User: A tryptophan in a loop, near a strand with an open edge, marks this site on a polyketide cyclase/dehydrase/lipid transport protein from an unclassified Rhodococcus.

The target sequence is: MVATHKLSNSHITVSGRLSADRLAELAHYVAENAGSTAKIRFEGSQAGTISYSIRSWVGASMMTFDVHITNQGDCSSAKSKIDMFKTTQQTMFFIPVTPKQLLGYSMYKRFMEGLALAVRAEDPNADVQIIEQPQFV

The starting minibinder, 84 residues long, is: QYSKRIFNIKLITKFGLLELNITLEKKGNIVKFSVIVIVFKPGEPPKVYILRDTIETNKDDDDDDEIYDIVKLIIDLVLDFLNQ

Predicted starting complex, target first:
């Protein structure tokens, strides 16, 4: 019995000639520069996986996501994945009155779009895809 | 898995002095909350708002730090509400 949301499987994939180290650098650059009132915070990295949290201005963690980077010889790839997420839904007299909202998704989307731009600027031939999947396609 | 907690918080904000009375009921991965928001501005009578939302997560963490993180999130939702 866990939360679900149609956008919780959204991700970016990158495949191209940039090194794994360079992809990590671009991810950090994008994360540092995506913020407005909410911020993307580096939480750590291990075994080719970089972990971030999306935090509100009061410091509440709304979402965590990972960037999985794999070195494939002369090529490298990256894929993002939402790990922890929260949904909110307003109620009136204990009846839902809005659709569920995926907290922090706008910042996650800004990260995916920023990473796509940064990668394409350095590797115009990279295969970069942003997938915002509906639950039932 | 059930818990109920009450928080009373005072904040100085651009909207005035806020007093938040939060009732939070957690059952597993689901948190239901009710917040009474009292806004004090000089020269005005206090304004009172009531917000009720459900927060769900995809991970059920029984860590006490999760509860305080949820309280911070509730504050953020109140501020977003007032900024409308």
């Amino acid at each position: 019995m866990v939360a679900t949301h149609k956008l919780s499987n959204s991700h970016i994939t990158v495949s191209g000639r940039l090194s794994a180290d360079r992809l990590a650098e671009l991810a950090h650059y994008v994360a540092e520069n995506a913020g407005s009132t909410a911020k993307i915070r580096f939480e750590g990295s291990q075994a080719g996986t970089i972990s971030y949290s999306i935090r509100s201005w009061v410091g509440a963690s709304m979402m965590t996501f990972d960037v999985h980077i794999t070195n494939q010889g002369d090529c490298s790839s990256a894929k993002s994945k939402i790990d922890m997420f929260k949904t909110t839904q307003q109620t009136m007299f204990f009846i839902p009155v809005t659709p569920k909202q995926l907290l922090g998704y706008s910042m996650y989307k800004r990260f995916m779009e920023g990473l796509a731009l940064a990668v394409r600027a350095e590797d115009p031939n990279a295969d970069v895809q942003i997938i915002e999947q509906p639950q039932f396609v | 898995q059930y818990s109920k907690r009450i928080f009373n918080i005072k904040l100085i904000t651009k909207f005035g002095l806020l007093e938040l009375n939060i009732t939070l009921e957690k059952k597993g991965n689901i948190v239901k909350f009710s917040v009474i928001v009292i806004v004090f501005k000089p020269g005005e009578p206090p304004k009172v708002y009531i917000l009720r939302d459900t927060i769900e997560t995809n991970k059920d963490d029984d860590d006490d730090d999760e509860i305080y993180d949820i309280v911070k999130l509730i504050i953020d939702l109140v501020l977003d509400f007032l900024n409308q």

How do they meet?

Advisor: The binder's fourth strand pairs with the target's strand around Phe85 to Gln89, while its helix lies against the target loop carrying Trp57. All structures and changes in binding here come from computation, not measurement.

User: What does L11V do?

Advisor: Predicted affinity is essentially unchanged. Neither side chain at this position in the binder's first strand makes lasting contact with the target. The starting design remains the running best.

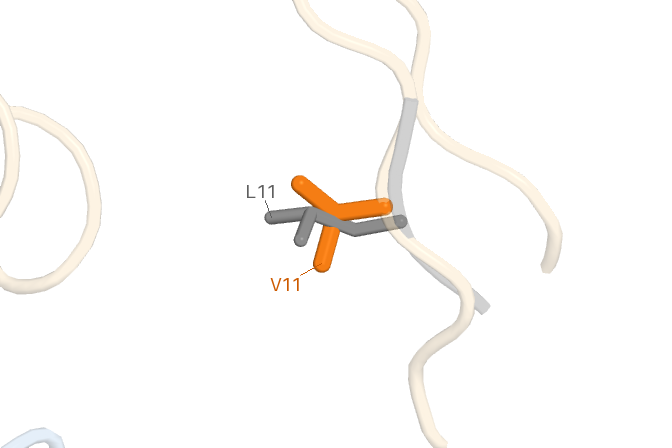
L11V, with the old side chain gray and the new one orange; target residues, blue in these close-ups, are too distant to appear. Dashes in these pictures mark polar contacts in a single prediction; some don't hold up in repeat predictions, and the text doesn't count them.

User: And T57S, in the binder's fourth strand?

Advisor: It makes little difference to predicted binding and is not kept. Serine preserves the backbone pairing with target Ala3 but loses threonine's hydrogen bond to the backbone of target Phe85, which therefore seems dispensable.

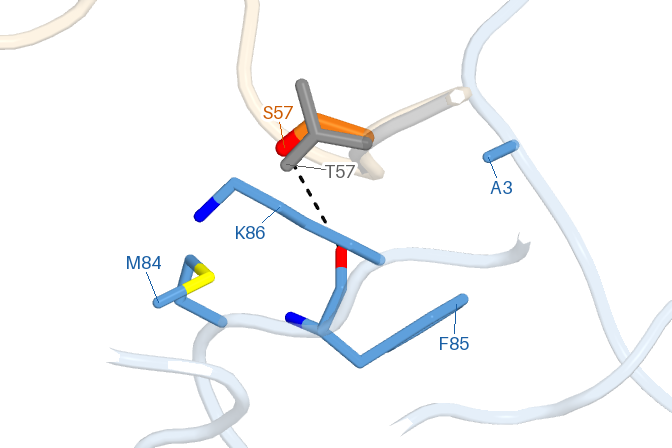
T57S beside target Ala3, Met84, Phe85 and Lys86.

User: What about T54A, N58Q and K72E together?

Advisor: This mutant is a far poorer predicted binder, with no reliable placement on the target. In the running best, binder Thr54 pairs with target Gln89, and binder Lys72 rests against target Ala60. Binder Asn58, in a loop, hydrogen-bonds to the backbone of target Asp83 and Phe85. A longer glutamine might overshoot those partners, but no mutation can be blamed individually.

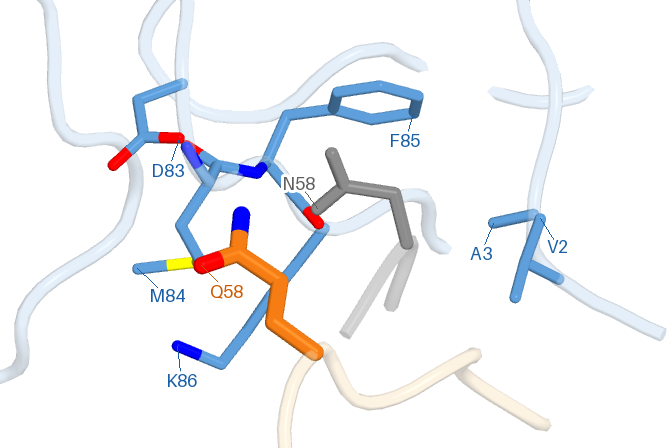
N58Q overlaid on the earlier design's pose, near target Asp83, Met84 and Phe85.

User: How does T57V fare?

Advisor: Predicted affinity decreases, and the complex has no dependable pose. Valine resembles threonine in shape but replaces its hydroxyl with a methyl. Since serine is tolerated, this spot beside the backbone of target Phe85 probably prefers a small polar side chain.

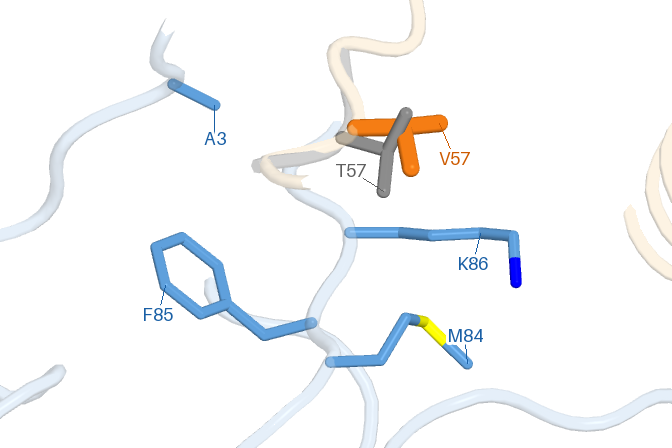
T57V near target Ala3, Met84, Phe85 and Lys86.

User: What happens with N29M, in a binder loop?

Advisor: Predicted binding holds steady. Asparagine's hydrogen bond to the backbone of target Met1 gives way to methionine lying against target Val2. The exchange appears even, and the running best stands.

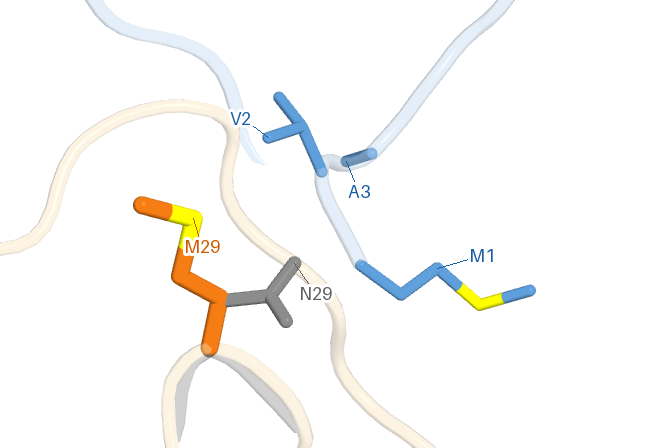
N29M beside target Met1, Val2 and Ala3.

User: And N29V with L73V and L79M?

Advisor: Predicted affinity stays about level, so none is kept. Binder Val29 also trades the Met1 bond for contact with target Val2. In the helix, Val73 keeps target Leu103 but swaps Ala60 for Lys86, and Met79 lies against target Trp57 as leucine does. Binder Asp69 and Leu77 gain contact with target Ser61 and Thr88, respectively, without evident benefit.

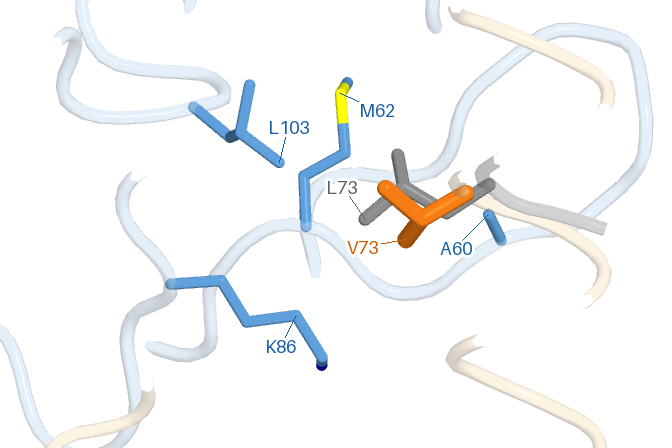
L73V among target Ala60, Met62, Lys86 and Leu103.

User: What of N58D, D69S and D76E?

Advisor: They are predicted to weaken binding greatly, leaving no trustworthy pose. Aspartate at binder position 58 lacks the amide that can donate hydrogen bonds to the target's backbone. Serine cannot replace binder Asp69's salt bridge with target Lys86, and glutamate lengthens binder Asp76, which meets target Ser56 and Trp57. Any of these could contribute.

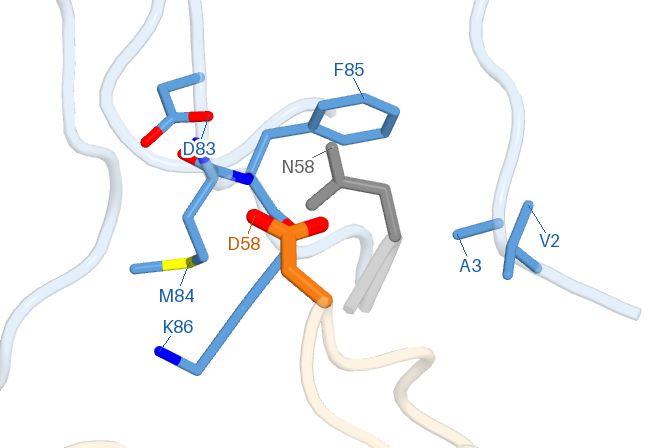
N58D overlaid on the earlier design's pose, near target Asp83, Met84 and Phe85.

User: What does K72F do in the helix?

Advisor: Predicted affinity hardly moves. Lysine leans on target Ala60, whereas phenylalanine only grazes target Val58 and Ala60. The ring apparently finds no pocket to fill, and it is not adopted.

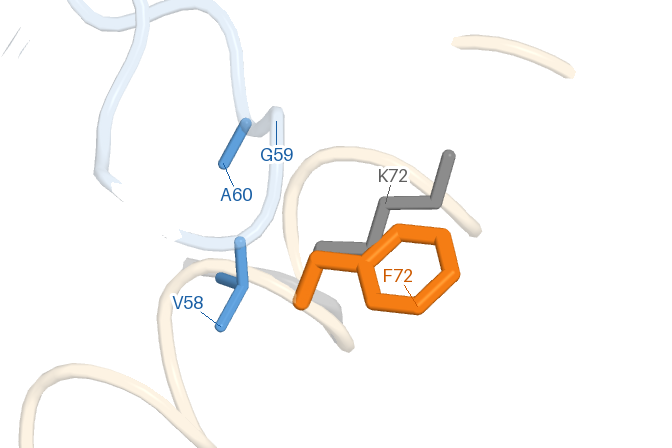
K72F beside target Val58, Gly59 and Ala60.

User: And D53N, in the fourth strand?

Advisor: Predicted affinity increases, and this mutant becomes the running best. Asparagine keeps aspartate's contacts with target Gln89 and Gln90 and adds a hydrogen bond to target Thr88. A neutral side chain may suit these uncharged polar neighbours better than a carboxylate, which is costly to remove from water.

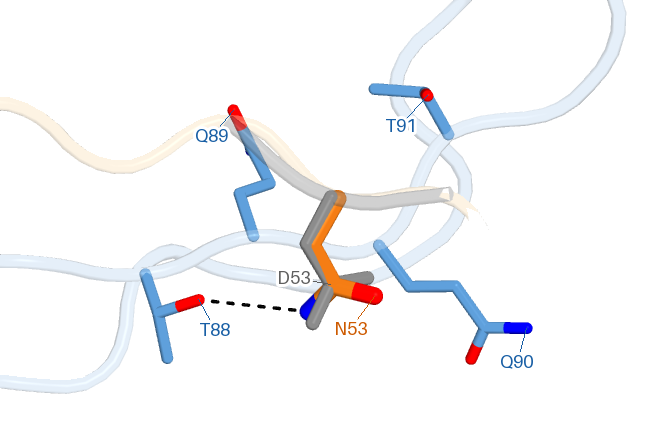
D53N beside target Thr88, Gln89, Gln90 and Thr91.

User: With Asn53 in the binder, what does L73V do alone?

Advisor: It leaves predicted binding much the same and is set aside. The shorter side chain touches target Lys86 instead of Leu103, while binder Asp69 regains a salt bridge to Lys86 and a hydrogen bond to the backbone of target Ser61. These shifts may offset one another.

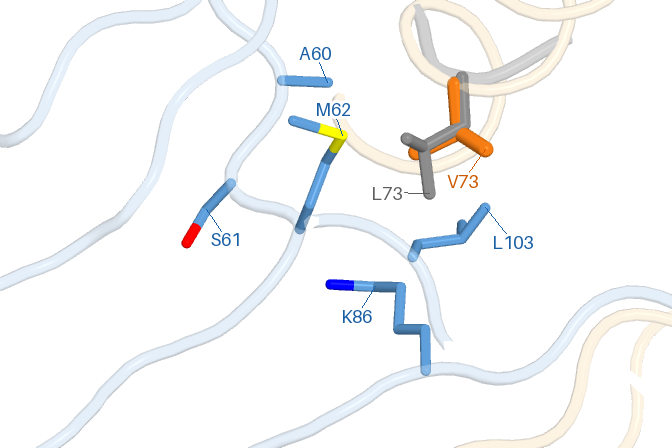
L73V near target Ala60, Ser61, Lys86 and Leu103.

User: How about D69F?

Advisor: It is predicted to weaken binding. In the running best, this helix aspartate merely brushes target Gly59, Ala60 and Ser61, and phenylalanine brushes the first two, so the contacts explain little. Possibly it matters that the ring cannot form the salt bridge to target Lys86 seen in related designs.

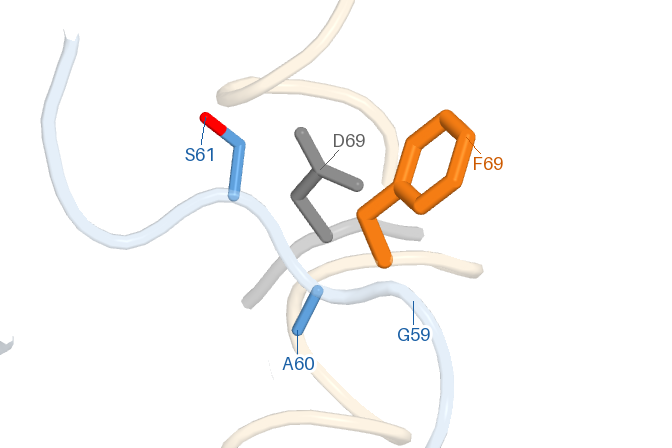
D69F beside target Gly59, Ala60 and Ser61.

User: And E56D, L73F and L79F together?

Advisor: Predicted affinity is lower. In the binder's fourth strand, Asp56 keeps the backbone pairing with target Thr87 but loses glutamate's salt bridge to target Lys100. Binder Phe73 adds target Thr88 to its Leu103 contact, Phe79 stays against target Trp57, and binder Lys72 picks up target Val58. The added contacts bring no net gain, and the cause of the decline is unresolved.

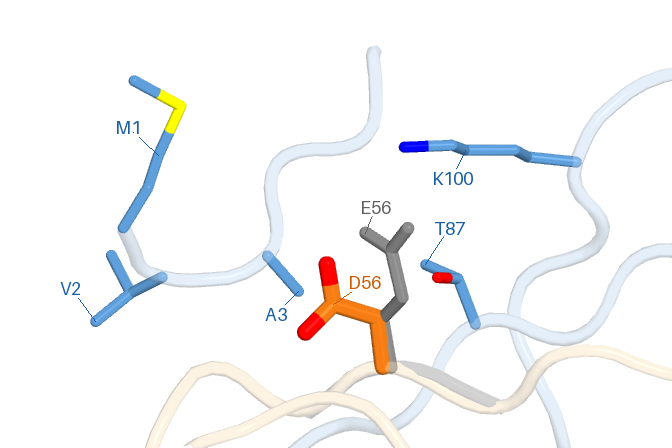
E56D near target Ala3, Thr87 and Lys100.

User: What does R52E do, further back along that strand?

Advisor: It gives a better predicted binder and the new running best, carrying Asn53 along. Arginine only pairs through its backbone with target Thr91. Glutamate keeps that pairing, adds a hydrogen bond to Thr91, and nestles against the target's Met92, Phe93 and Phe94, hydrogen-bonding to their backbone. The loop probably offers backbone NH groups, which suit a carboxylate far more than arginine's positively charged donors.

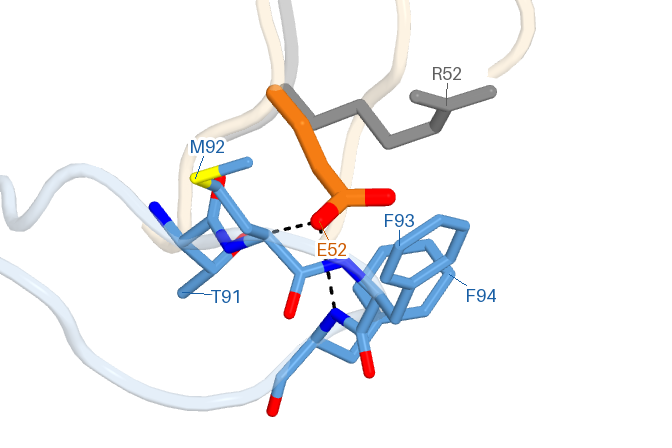
R52E beside target Thr91, Met92, Phe93 and Phe94.

User: What does T57S do on this background?

Advisor: Again predicted affinity barely changes. Serine retains the pairing with target Ala3 and gives up the bond to the backbone of target Phe85. The running best keeps threonine.

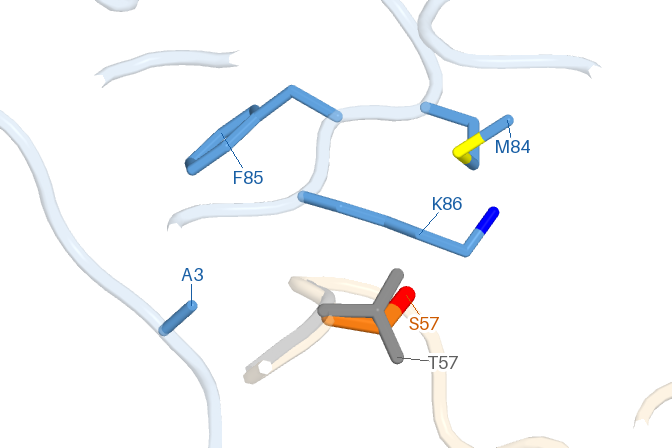
T57S near target Ala3, Met84, Phe85 and Lys86.

User: And E56A?

Advisor: The mutant is a comparable predicted binder and is not carried forward. Alanine keeps the contact with target Ala3 and the pairing with target Thr87. The salt bridge to target Lys100 disappears, as does binder Asn29's bond to target Met1. That bridge thus seems to add little, making its loss a doubtful explanation for the mutant containing E56D.

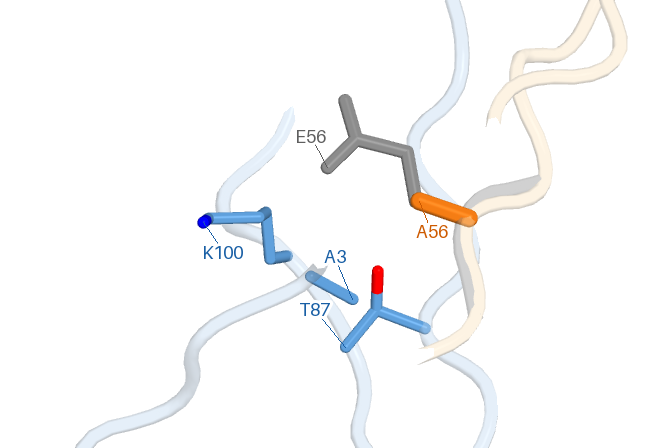
E56A near target Ala3, Thr87 and Lys100.

User: What about D76R, in the helix?

Advisor: Predicted affinity decreases sharply, and no convincing pose emerges. In the running best, aspartate hydrogen-bonds to target Ser56 and Trp57. Arginine is much longer and oppositely charged, so it may crowd that loop or be repelled by nearby target Arg55.

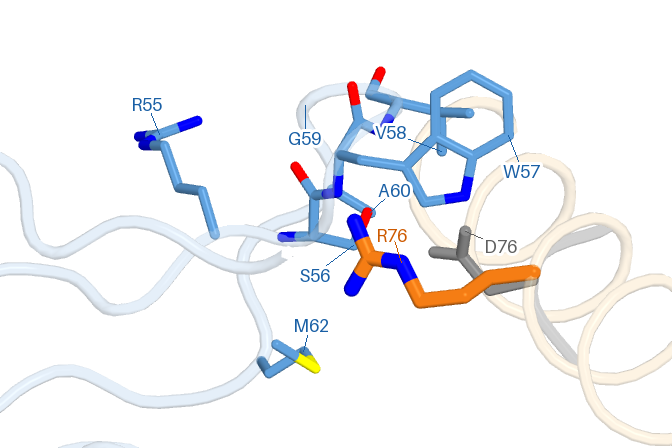
D76R overlaid on the earlier design's pose, near target Arg55, Ser56 and Trp57.

User: How does N53S fare?

Advisor: Predicted binding is about equal, and asparagine stays. Serine loses the hydrogen bond to target Thr88 and only skims the stretch through Thr91. Meanwhile, binder Leu51 meets target Gln90, and the backbone of binder Thr54 bonds to Thr88. These may compensate, or shedding aspartate's charge may be what matters at position 53.

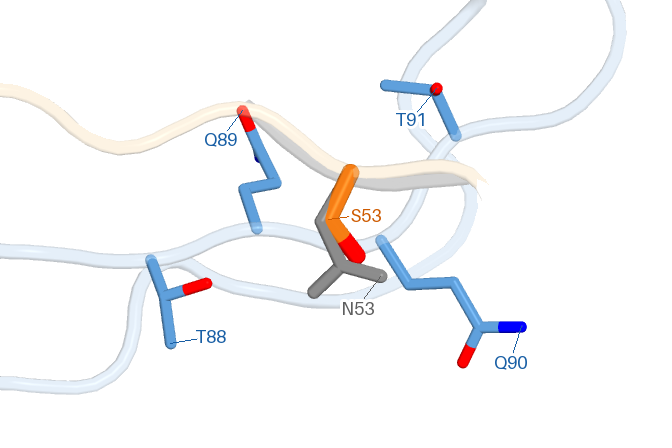
N53S beside target Thr88, Gln89, Gln90 and Thr91.

User: And K59L, K72A and L77A?

Advisor: Together they are predicted to weaken binding severely, and the binder's placement becomes uncertain. Leucine cannot reproduce the salt bridge from binder Lys59, in a loop, to target Asp83. The alanines trim binder Lys72, which lies against target Val58 and Ala60, and Leu77, which scarcely reaches target Thr88 but could support the binder's fold. Their separate effects are unknown.

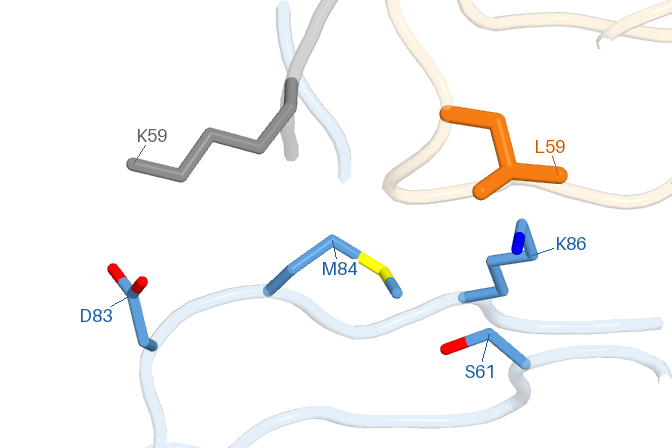
K59L overlaid on the earlier design's pose, near target Asp83, Met84 and Lys86.

User: What about S34V, D64E and D76S?

Advisor: Predicted affinity is higher, making this the running best. Binder positions 34, in the third strand, and 64, in the helix, have no persistent target contact before or after. Binder Ser76 keeps the hydrogen bond to target Ser56 but drops the one to Trp57, and binder Ile55 loses touch with target Lys86. The contacts do not explain the gain. Valine might stabilize the strand and glutamate the helix, but no mutation is isolated.

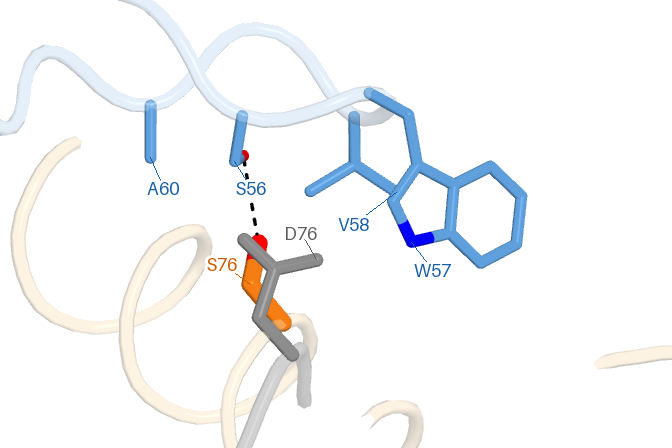
D76S beside target Ser56, Trp57, Val58 and Ala60.

User: Which design is best overall?

Advisor: That last mutant, which carries S34V, R52E, D53N, D64E and D76S. It is a far better predicted binder than the start, with a confidently modelled interface.

Its sequence is: QYSKRIFNIKLITKFGLLELNITLEKKGNIVKFVVIVIVFKPGEPPKVYILENTIETNKDDDDEDEIYDIVKLIISLVLDFLNQ

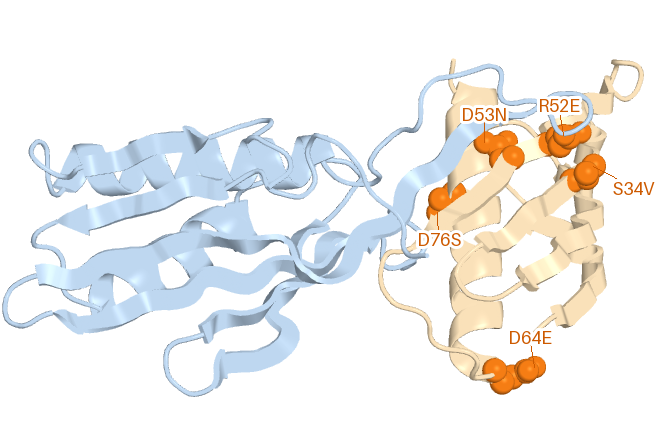
The final complex, with the target pale blue, the binder pale orange and side chains that differ from the start as orange spheres.

User: So what does this target want from a binder?

Advisor: The predictions favor a strand, binder positions 52 to 57, that pairs with the target's backbone at Thr87, Gln89, Thr91 and Ala3. Along it, they favor glutamate at 52 to engage the target loop around Phe93, neutral asparagine or serine at 53, and threonine or serine at 57. Binder Asn58 and Lys59 hold the target's Asp83 to Phe85 stretch and look worth keeping, though each is changed only alongside other mutations.

On the binder's helix, the predictions favor aspartate at 69 near target Lys86, a short polar side chain at 76 facing target Ser56, and aliphatic residues at 73 and 79, by target Leu103 and Trp57. Binder positions 11, 29, 56 and 72 each tolerate a substitution.

The choices to avoid, for predicted affinity, are valine at 57, phenylalanine at 69, arginine at 76, and a return to arginine at 52 or aspartate at 53. No mutant with an added aromatic ring is predicted to bind better.